# Refining a nanobody against a Campylobacter mercury transporter

The target was a mercury transporter from Campylobacter, or possibly one domain of it. The binding site centred on a helix and the loop leading into it.

Target sequence: MRKFIIILLFCSSVFANKTYEIKVDGMHCPLCTAMVRGAVLKVKGIIKARATLDDKMLRVEAEDSVEKQSILDAIATTGYKGEFIE

Starting nanobody (VHH) sequence: EVQLVESGGGVVQPGRSLRLSCAASGFTISKSSMHWVRQAPGKGLEWIGWIESDRTINYNPSLKSLVTISRDDSTNTLYLQMNSLRAEDTAIYYCARLVEESPDQEIQYWGKGTLVTVSS

The predicted pose of the binder on its target:
């Protein structure tokens, strides 16, 4: 009983996700944000993506193995250009 | 079933005008955010503009002097009027419906597009 609880706690701490903020200045419309978000979500290892018009930001949660360039390349398929923000 | 069918594309000479239609079925366009976008050969998608349910229209500033979006609610049809066409306006023109179900979930419905070729 108690050993299984300890094992579950250790398993839950194995996920090492990263959060990114990316400026996408070309997003000027609600469809634009939807397209950028959808393109990024197709990248393997992306967990969540949220695009907002007010600040033209894309916020991405991704597995540690995802390369930043893969995210930029996905954004570029929409015709927009992304820049990572620290 | 939601369907969007664009029509009115074809080959036109530079300087001419063209009106594209988007016939919508399976939903009421007057209650939706309706969009026009285009894709030129070898390029990414370029937004043209959108019309909101309250008839507010937003245009791409680079195109606003050349295009007019309108909507006929009685026929459930979206229109794009294009004037003074140039070779650079050659593209596949799409209409789209955007439905926001939640902050992290949008549904995009796309037509199949209509090709406009501007050639002398």

Residues are numbered sequentially along each chain, not by an antibody scheme. All structures and effects were computed rather than measured, each effect by comparing predicted interfaces.

Initially, the binder's W47 and W50 lay against the target segment H28 to C32, while its H35, L45, L98 and W110 covered the nonpolar target residues P30, L31 and M35. In CDR3, the third complementarity-determining region, Q108 met target L31 and A34, and E106 formed a salt bridge with target R37. Each variant was built on and compared with the best design so far, called the reference.

## 1. Q105D

The CDR3 mutation Q105D was predicted to be neutral. Glutamine only grazed target R37, and aspartate did the same, so the added negative charge produced no salt bridge. The starting design remained the reference.

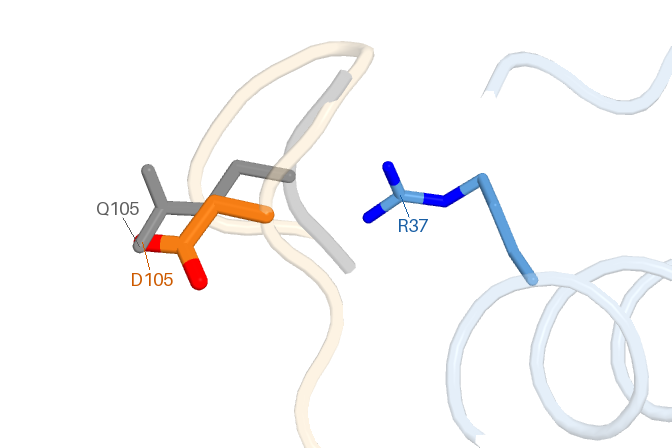
Q105D beside target R37, with the old side chain in gray, the new one in orange and the target in blue. Dashes in these pictures mark polar contacts in a single prediction; some don't hold up in repeat predictions, and the text doesn't count them.

## 2. A96K

With A96K, the nanobody was predicted to bind more weakly. The alanine, at the base of CDR3, lightly touched target L31, whereas the lysine variant could not be placed reliably. A long, charged side chain probably suited this nonpolar spot poorly, and alanine was kept.

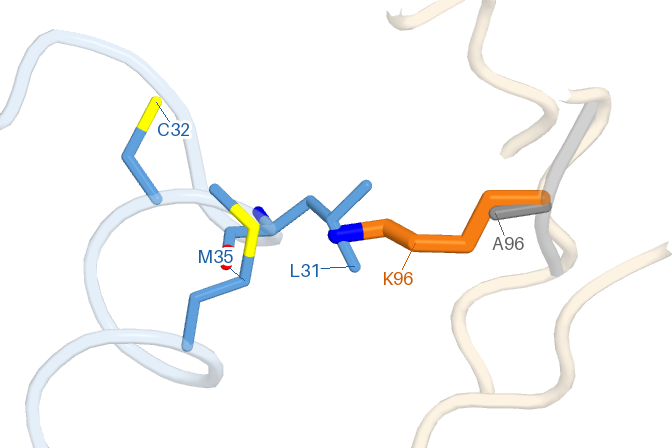
A96K near target L31, C32 and M35, with the variant superimposed on the reference pose.

## 3. H35V, Q105D and Q108V

Together, H35V, Q105D and Q108V had a negative predicted effect and were discarded. H35, in CDR1, had rested on target P30 and L31, and Q108 had hydrogen-bonded to the backbone of target A34. No dependable binding arrangement emerged. Since Q105D alone had been neutral, one or both valines were the likelier cause.

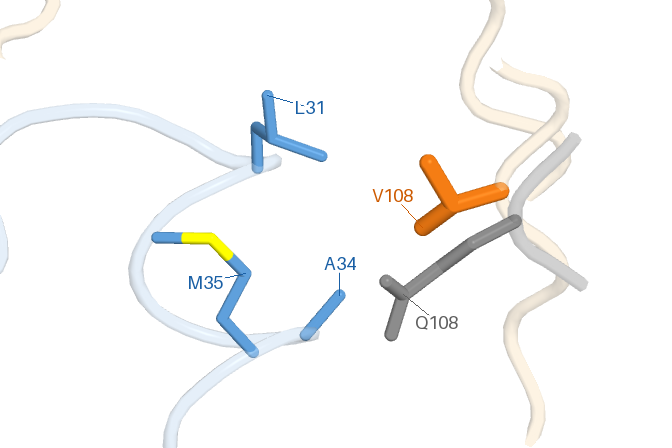
Q108V with target L31, A34 and M35.

## 4. E106D

E106D was predicted to stabilize the complex and became the reference. The shorter acid no longer packed against target R37, but kept the salt bridge and the contact with target A34. Elsewhere, binder W50 lost target H28, while binder P103 gained packing against target T52 and a backbone-to-backbone hydrogen bond with target A51. Shortening the side chain may have let CDR3 settle against the strand bearing A51 and T52.

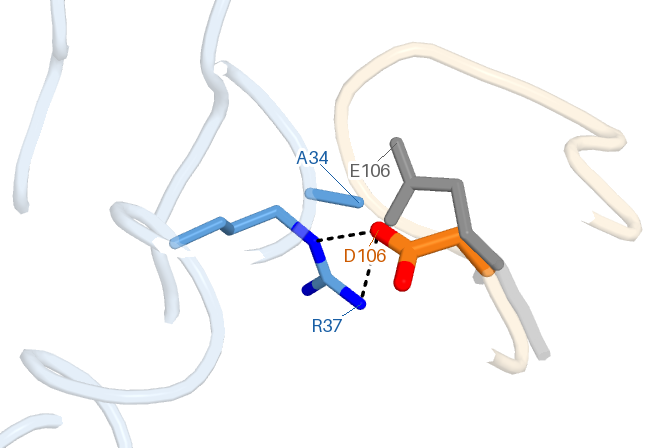
E106D with target A34 and R37.

## 5. D106N, I107E and Q108I

The variant carrying D106N, I107E and Q108I was predicted to bind more tightly, and all three mutations were carried forward. N106 stayed on target A34 and replaced the salt bridge to R37 with a hydrogen bond. I108 gave up glutamine's hydrogen bond but covered the same target residues, L31, A34 and M35, plausibly a better match for a nonpolar side chain. Position 107 made no lasting contact in either form. The individual contributions could not be separated.

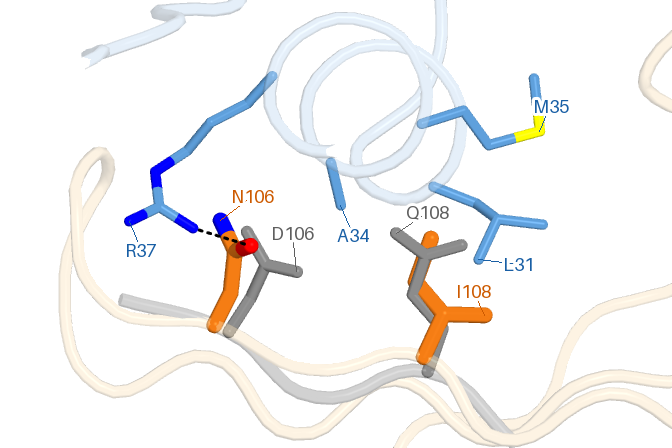
Q108I and D106N with target L31, A34, M35 and R37.

## 6. E100A

E100A left predicted binding essentially unchanged and was not adopted. The glutamate had only brushed target P30 and T33, and alanine made no steady contact, suggesting that the acid contributed little.

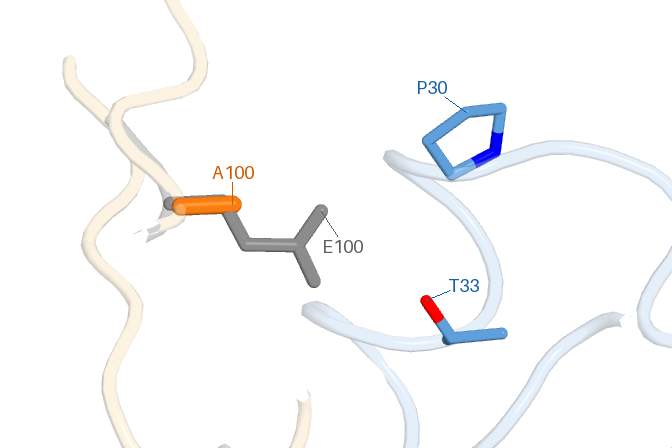
E100A with target P30 and T33.

## 7. A96V and I108L

Pairing A96V with I108L was predicted to be strongly deleterious, so the reference stood. V96 still met target L31, and L108 still met L31, A34 and M35. However, binder L98 lost target L31, and binder P103 lost its backbone bond to target A51. Extra bulk or altered branching may have displaced CDR3, even though both mutations preserved nonpolar character.

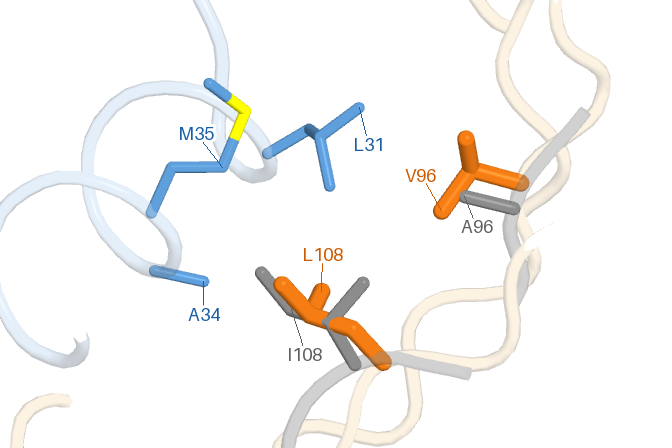
I108L and A96V with target L31, A34 and M35.

## 8. D104Q, N106G and I108M

Combining D104Q, N106G and I108M gave a far poorer predicted binder, which was dropped. In the reference, D104 and N106 both hydrogen-bonded to target R37, and I108 covered the helix's nonpolar face. The variant had no reliable pose to inspect. Glycine and methionine could have added flexibility, but no single mutation could be blamed.

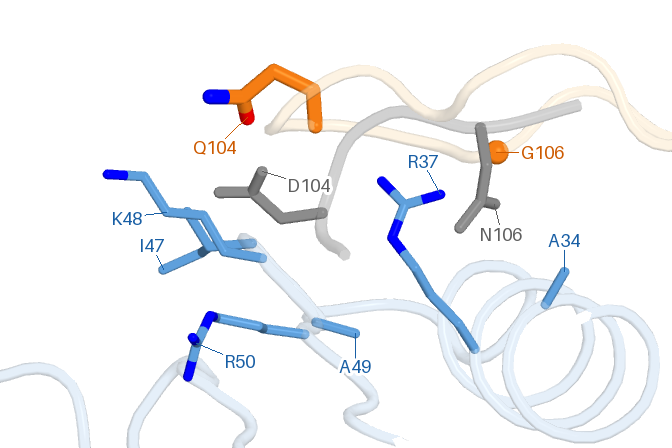
D104Q and N106G near target A34, R37 and I47 to R50, with the variant superimposed on the reference pose.

## 9. L98I, D104Q and I108L

L98I, D104Q and I108L were predicted to destabilize the complex greatly and were rejected. L98 and I108 had shared target L31, while D104 lay against target R50. The new contacts were too uncertain to interpret. D104Q and I108L had each appeared in an earlier large loss, though neither was tested alone.

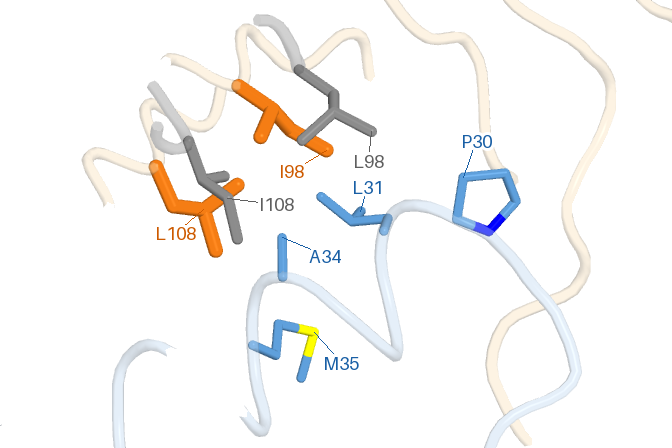
I108L and L98I with target P30, L31, A34 and M35.

## 10. K31S, E101L and Q105G

The predicted effect of the binder mutations K31S, E101L and Q105G was negative, and none was kept. Positions 31 and 101 had no persistent contact before or after, and glycine lost only a glancing approach to target R37. Yet binder P103 came away from target R50, A51 and T52. Residues outside the interface may therefore have helped to shape CDR3.

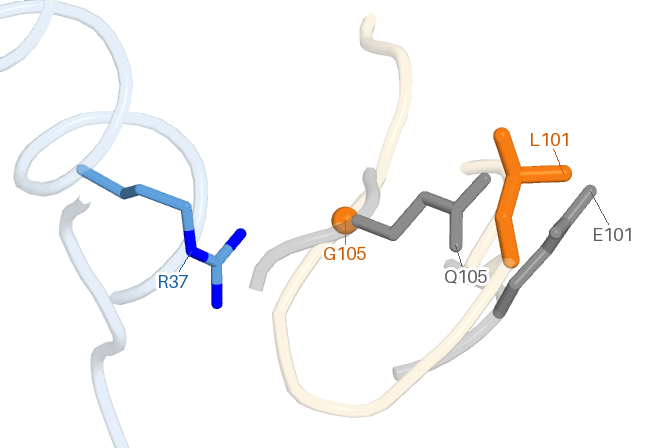
Q105G and E101L with target R37.

## 11. H35Y, P103V and I108Y

With H35Y, P103V and I108Y, the nanobody was predicted to bind much more weakly, and the reference was retained. H35 and I108 had both contacted target L31, and P103 had held the target strand. The variant's placement was uncertain, although crowding by the tyrosines and loss of proline's rigidity were plausible causes.

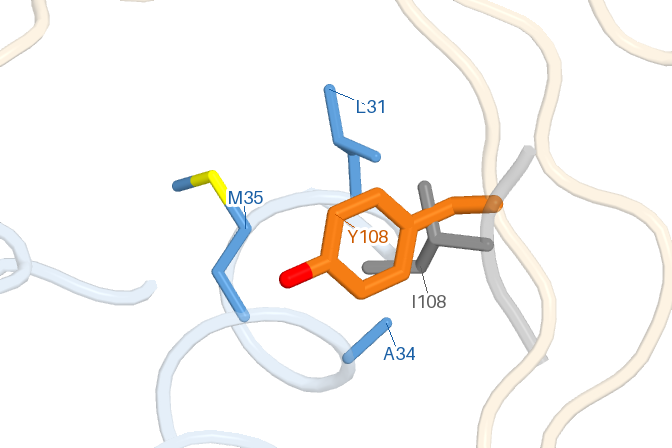
I108Y with target L31, A34 and M35.

## 12. N106V

N106V was predicted to be deleterious, so asparagine stayed. Valine packed against target A34 and R37 but could not supply asparagine's side-chain hydrogen bond. Target R37 gained binder E100 and S102 as partners, and binder L98 reached A34. Meanwhile, binder W47 lost target C32, and P103 lost A51 and T52. The new contacts apparently did not repay those losses.

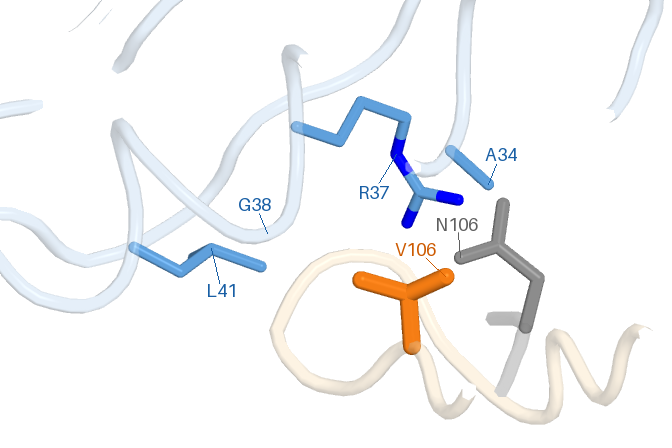
N106V with target A34, R37, G38 and L41.

## 13. P103W and D104Y

P103W with D104Y had a large negative predicted effect and was set aside. W103 spread over target K48, A49, R50 and R59, and its backbone bond moved from A51 to A49. Y104 kept the backbone bond to target R37 but packed against K48 instead of R50, while binder L98 lost target L31. The aromatic pair seemed to pull the loop out of its earlier alignment.

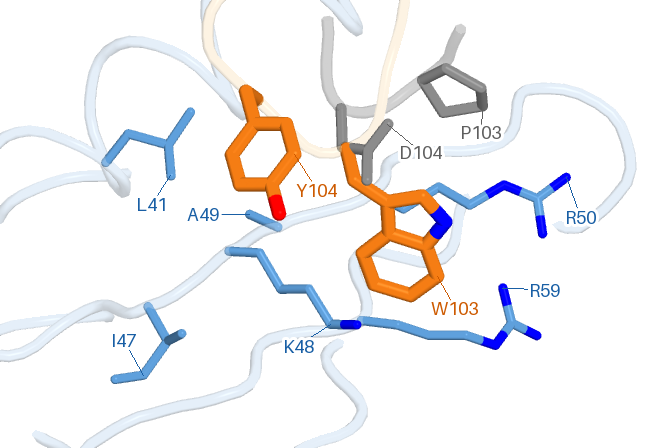
P103W and D104Y near target K48, A49, R50 and R59, with the old binder superimposed on the new pose.

## 14. E100Y and Q105D

E100Y and Q105D together were predicted to be beneficial, giving a new reference. Y100 skimmed target T33 and A51, where glutamate had skimmed P30 and T33, and position 105 remained at the fringe of target R37. These faint contacts did not explain the gain. The earlier neutrality of Q105D hinted at a role for tyrosine, but that test had used a different background.

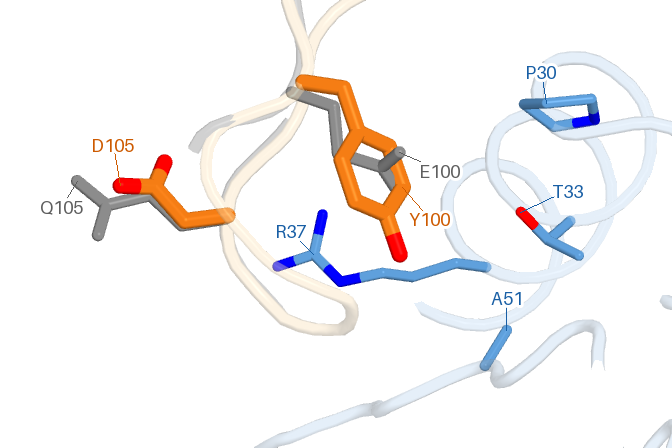
E100Y and Q105D with target P30, T33, R37 and A51.

## 15. H35L and N106W

The H35L and N106W variant was a far poorer predicted binder and was not retained. It replaced a histidine resting on target L31 and an asparagine bonded to target R37, and yielded no trustworthy pose. Tryptophan may have been too large beside the helix, although H35L could also have contributed.

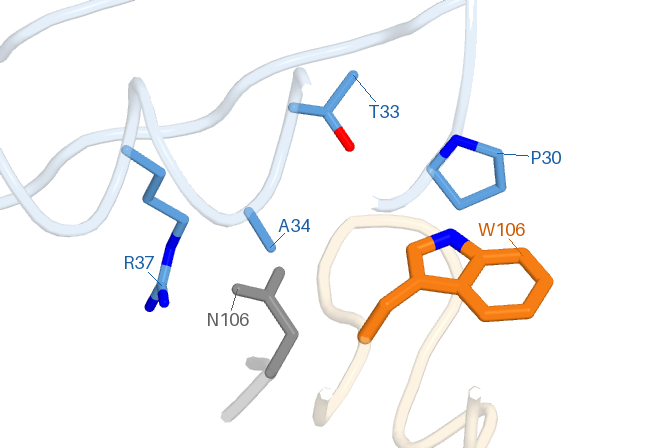
N106W with target P30, T33, A34 and R37.

## 16. P103D, D104W and N106Y

P103D, D104W and N106Y were predicted to destabilize the complex severely, leaving the reference in place. W104 extended over target K48 to R50, and Y106 contacted A34, R37 and the backbone of A51. D103, however, retained only target R50, losing proline's contact with T52 and its backbone bond to A51. Broader aromatic contact apparently could not replace the original loop geometry.

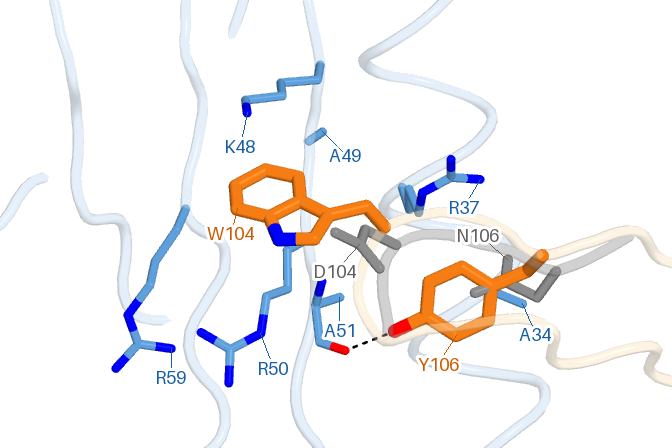
D104W and N106Y with target A34, R37, K48 to A51 and R59.

## 17. Y100R, N106D and I108Q

Weaker binding was predicted for Y100R, N106D and I108Q, and the set was discarded. R100 hydrogen-bonded to target T33 and the A51 backbone, D106 restored the salt bridge with R37, and Q108 again bonded to the A34 backbone. However, position 108 lost target L31 and M35. Polar groups must shed water to pair, so the new bonds may not have offset the lost nonpolar packing.

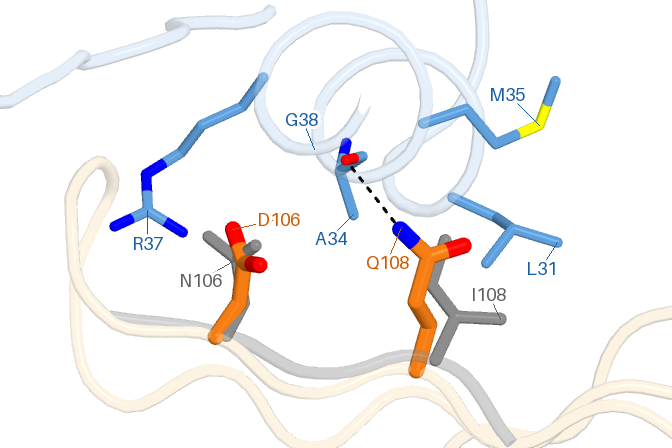
I108Q and N106D with target L31, A34, M35, R37 and G38.

## 18. P103N and N106V

P103N combined with N106V was predicted to be highly deleterious and was rejected. P103 had engaged the target strand and N106 the helix, but the variant could not be positioned with confidence. N106V alone had cost less in an earlier reference, suggesting that removing proline added to the loss.

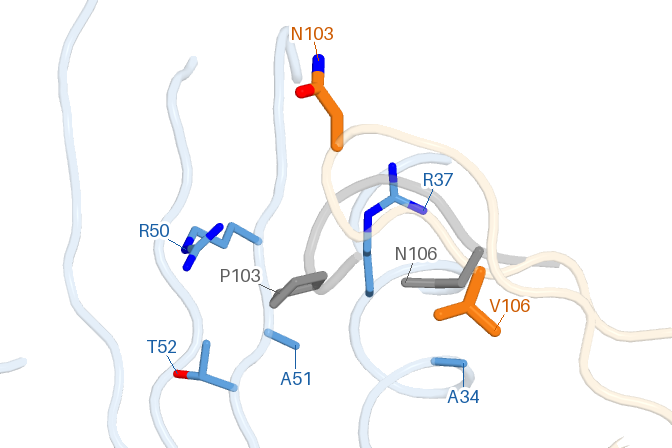
P103N and N106V near target A34, R37 and R50 to T52, with the variant superimposed on the reference pose.

## 19. D105Y

D105Y produced a poorer predicted binder, and aspartate was kept. Both side chains made only marginal contact with target R37, so the contacts offered no explanation.

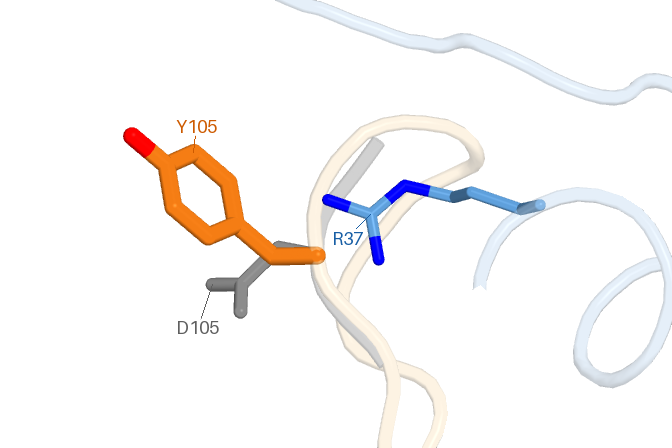
D105Y with target R37.

## The final design and what the target favors

Variant 14 was the best design overall, differing from the start by E100Y, Q105D, E106N, I107E and Q108I. It was predicted to bind much more tightly than the starting nanobody, although its interface was modelled with only moderate confidence.

Final sequence: EVQLVESGGGVVQPGRSLRLSCAASGFTISKSSMHWVRQAPGKGLEWIGWIESDRTINYNPSLKSLVTISRDDSTNTLYLQMNSLRAEDTAIYYCARLVYESPDDNEIYWGKGTLVTVSS

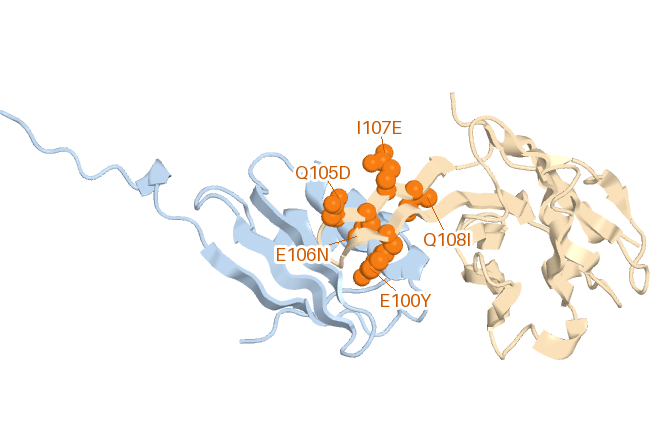
The final complex, with the target in pale blue, the binder in pale orange and side chains that differ from the start as orange spheres.

The predictions favored closely fitted, mostly nonpolar cover for target P30, L31, A34 and M35. Binder H35, L45, L98, I108 and W110 supplied it, together with a small alanine at 96, while the aromatic W47 and W50 lay around target C29. Beside target R37, they favored a short polar side chain, asparagine or aspartate, at binder position 106, supported by the backbone of D104. Proline was preferred at 103, where it packed against target R50 and T52 and bonded to the A51 backbone. At the rim, Y100 and D105 were favored as a pair, for unclear reasons.

The predictions argued against lysine at 96, valine at 106 and tyrosine at 105. They also disfavored combinations that replaced H35, put large aromatics at 103, 104 or 106, or exchanged I108, even for leucine. Overall, they favored preserving the fit around target L31 and the backbone pairing with target A51 over adding contacts at their expense.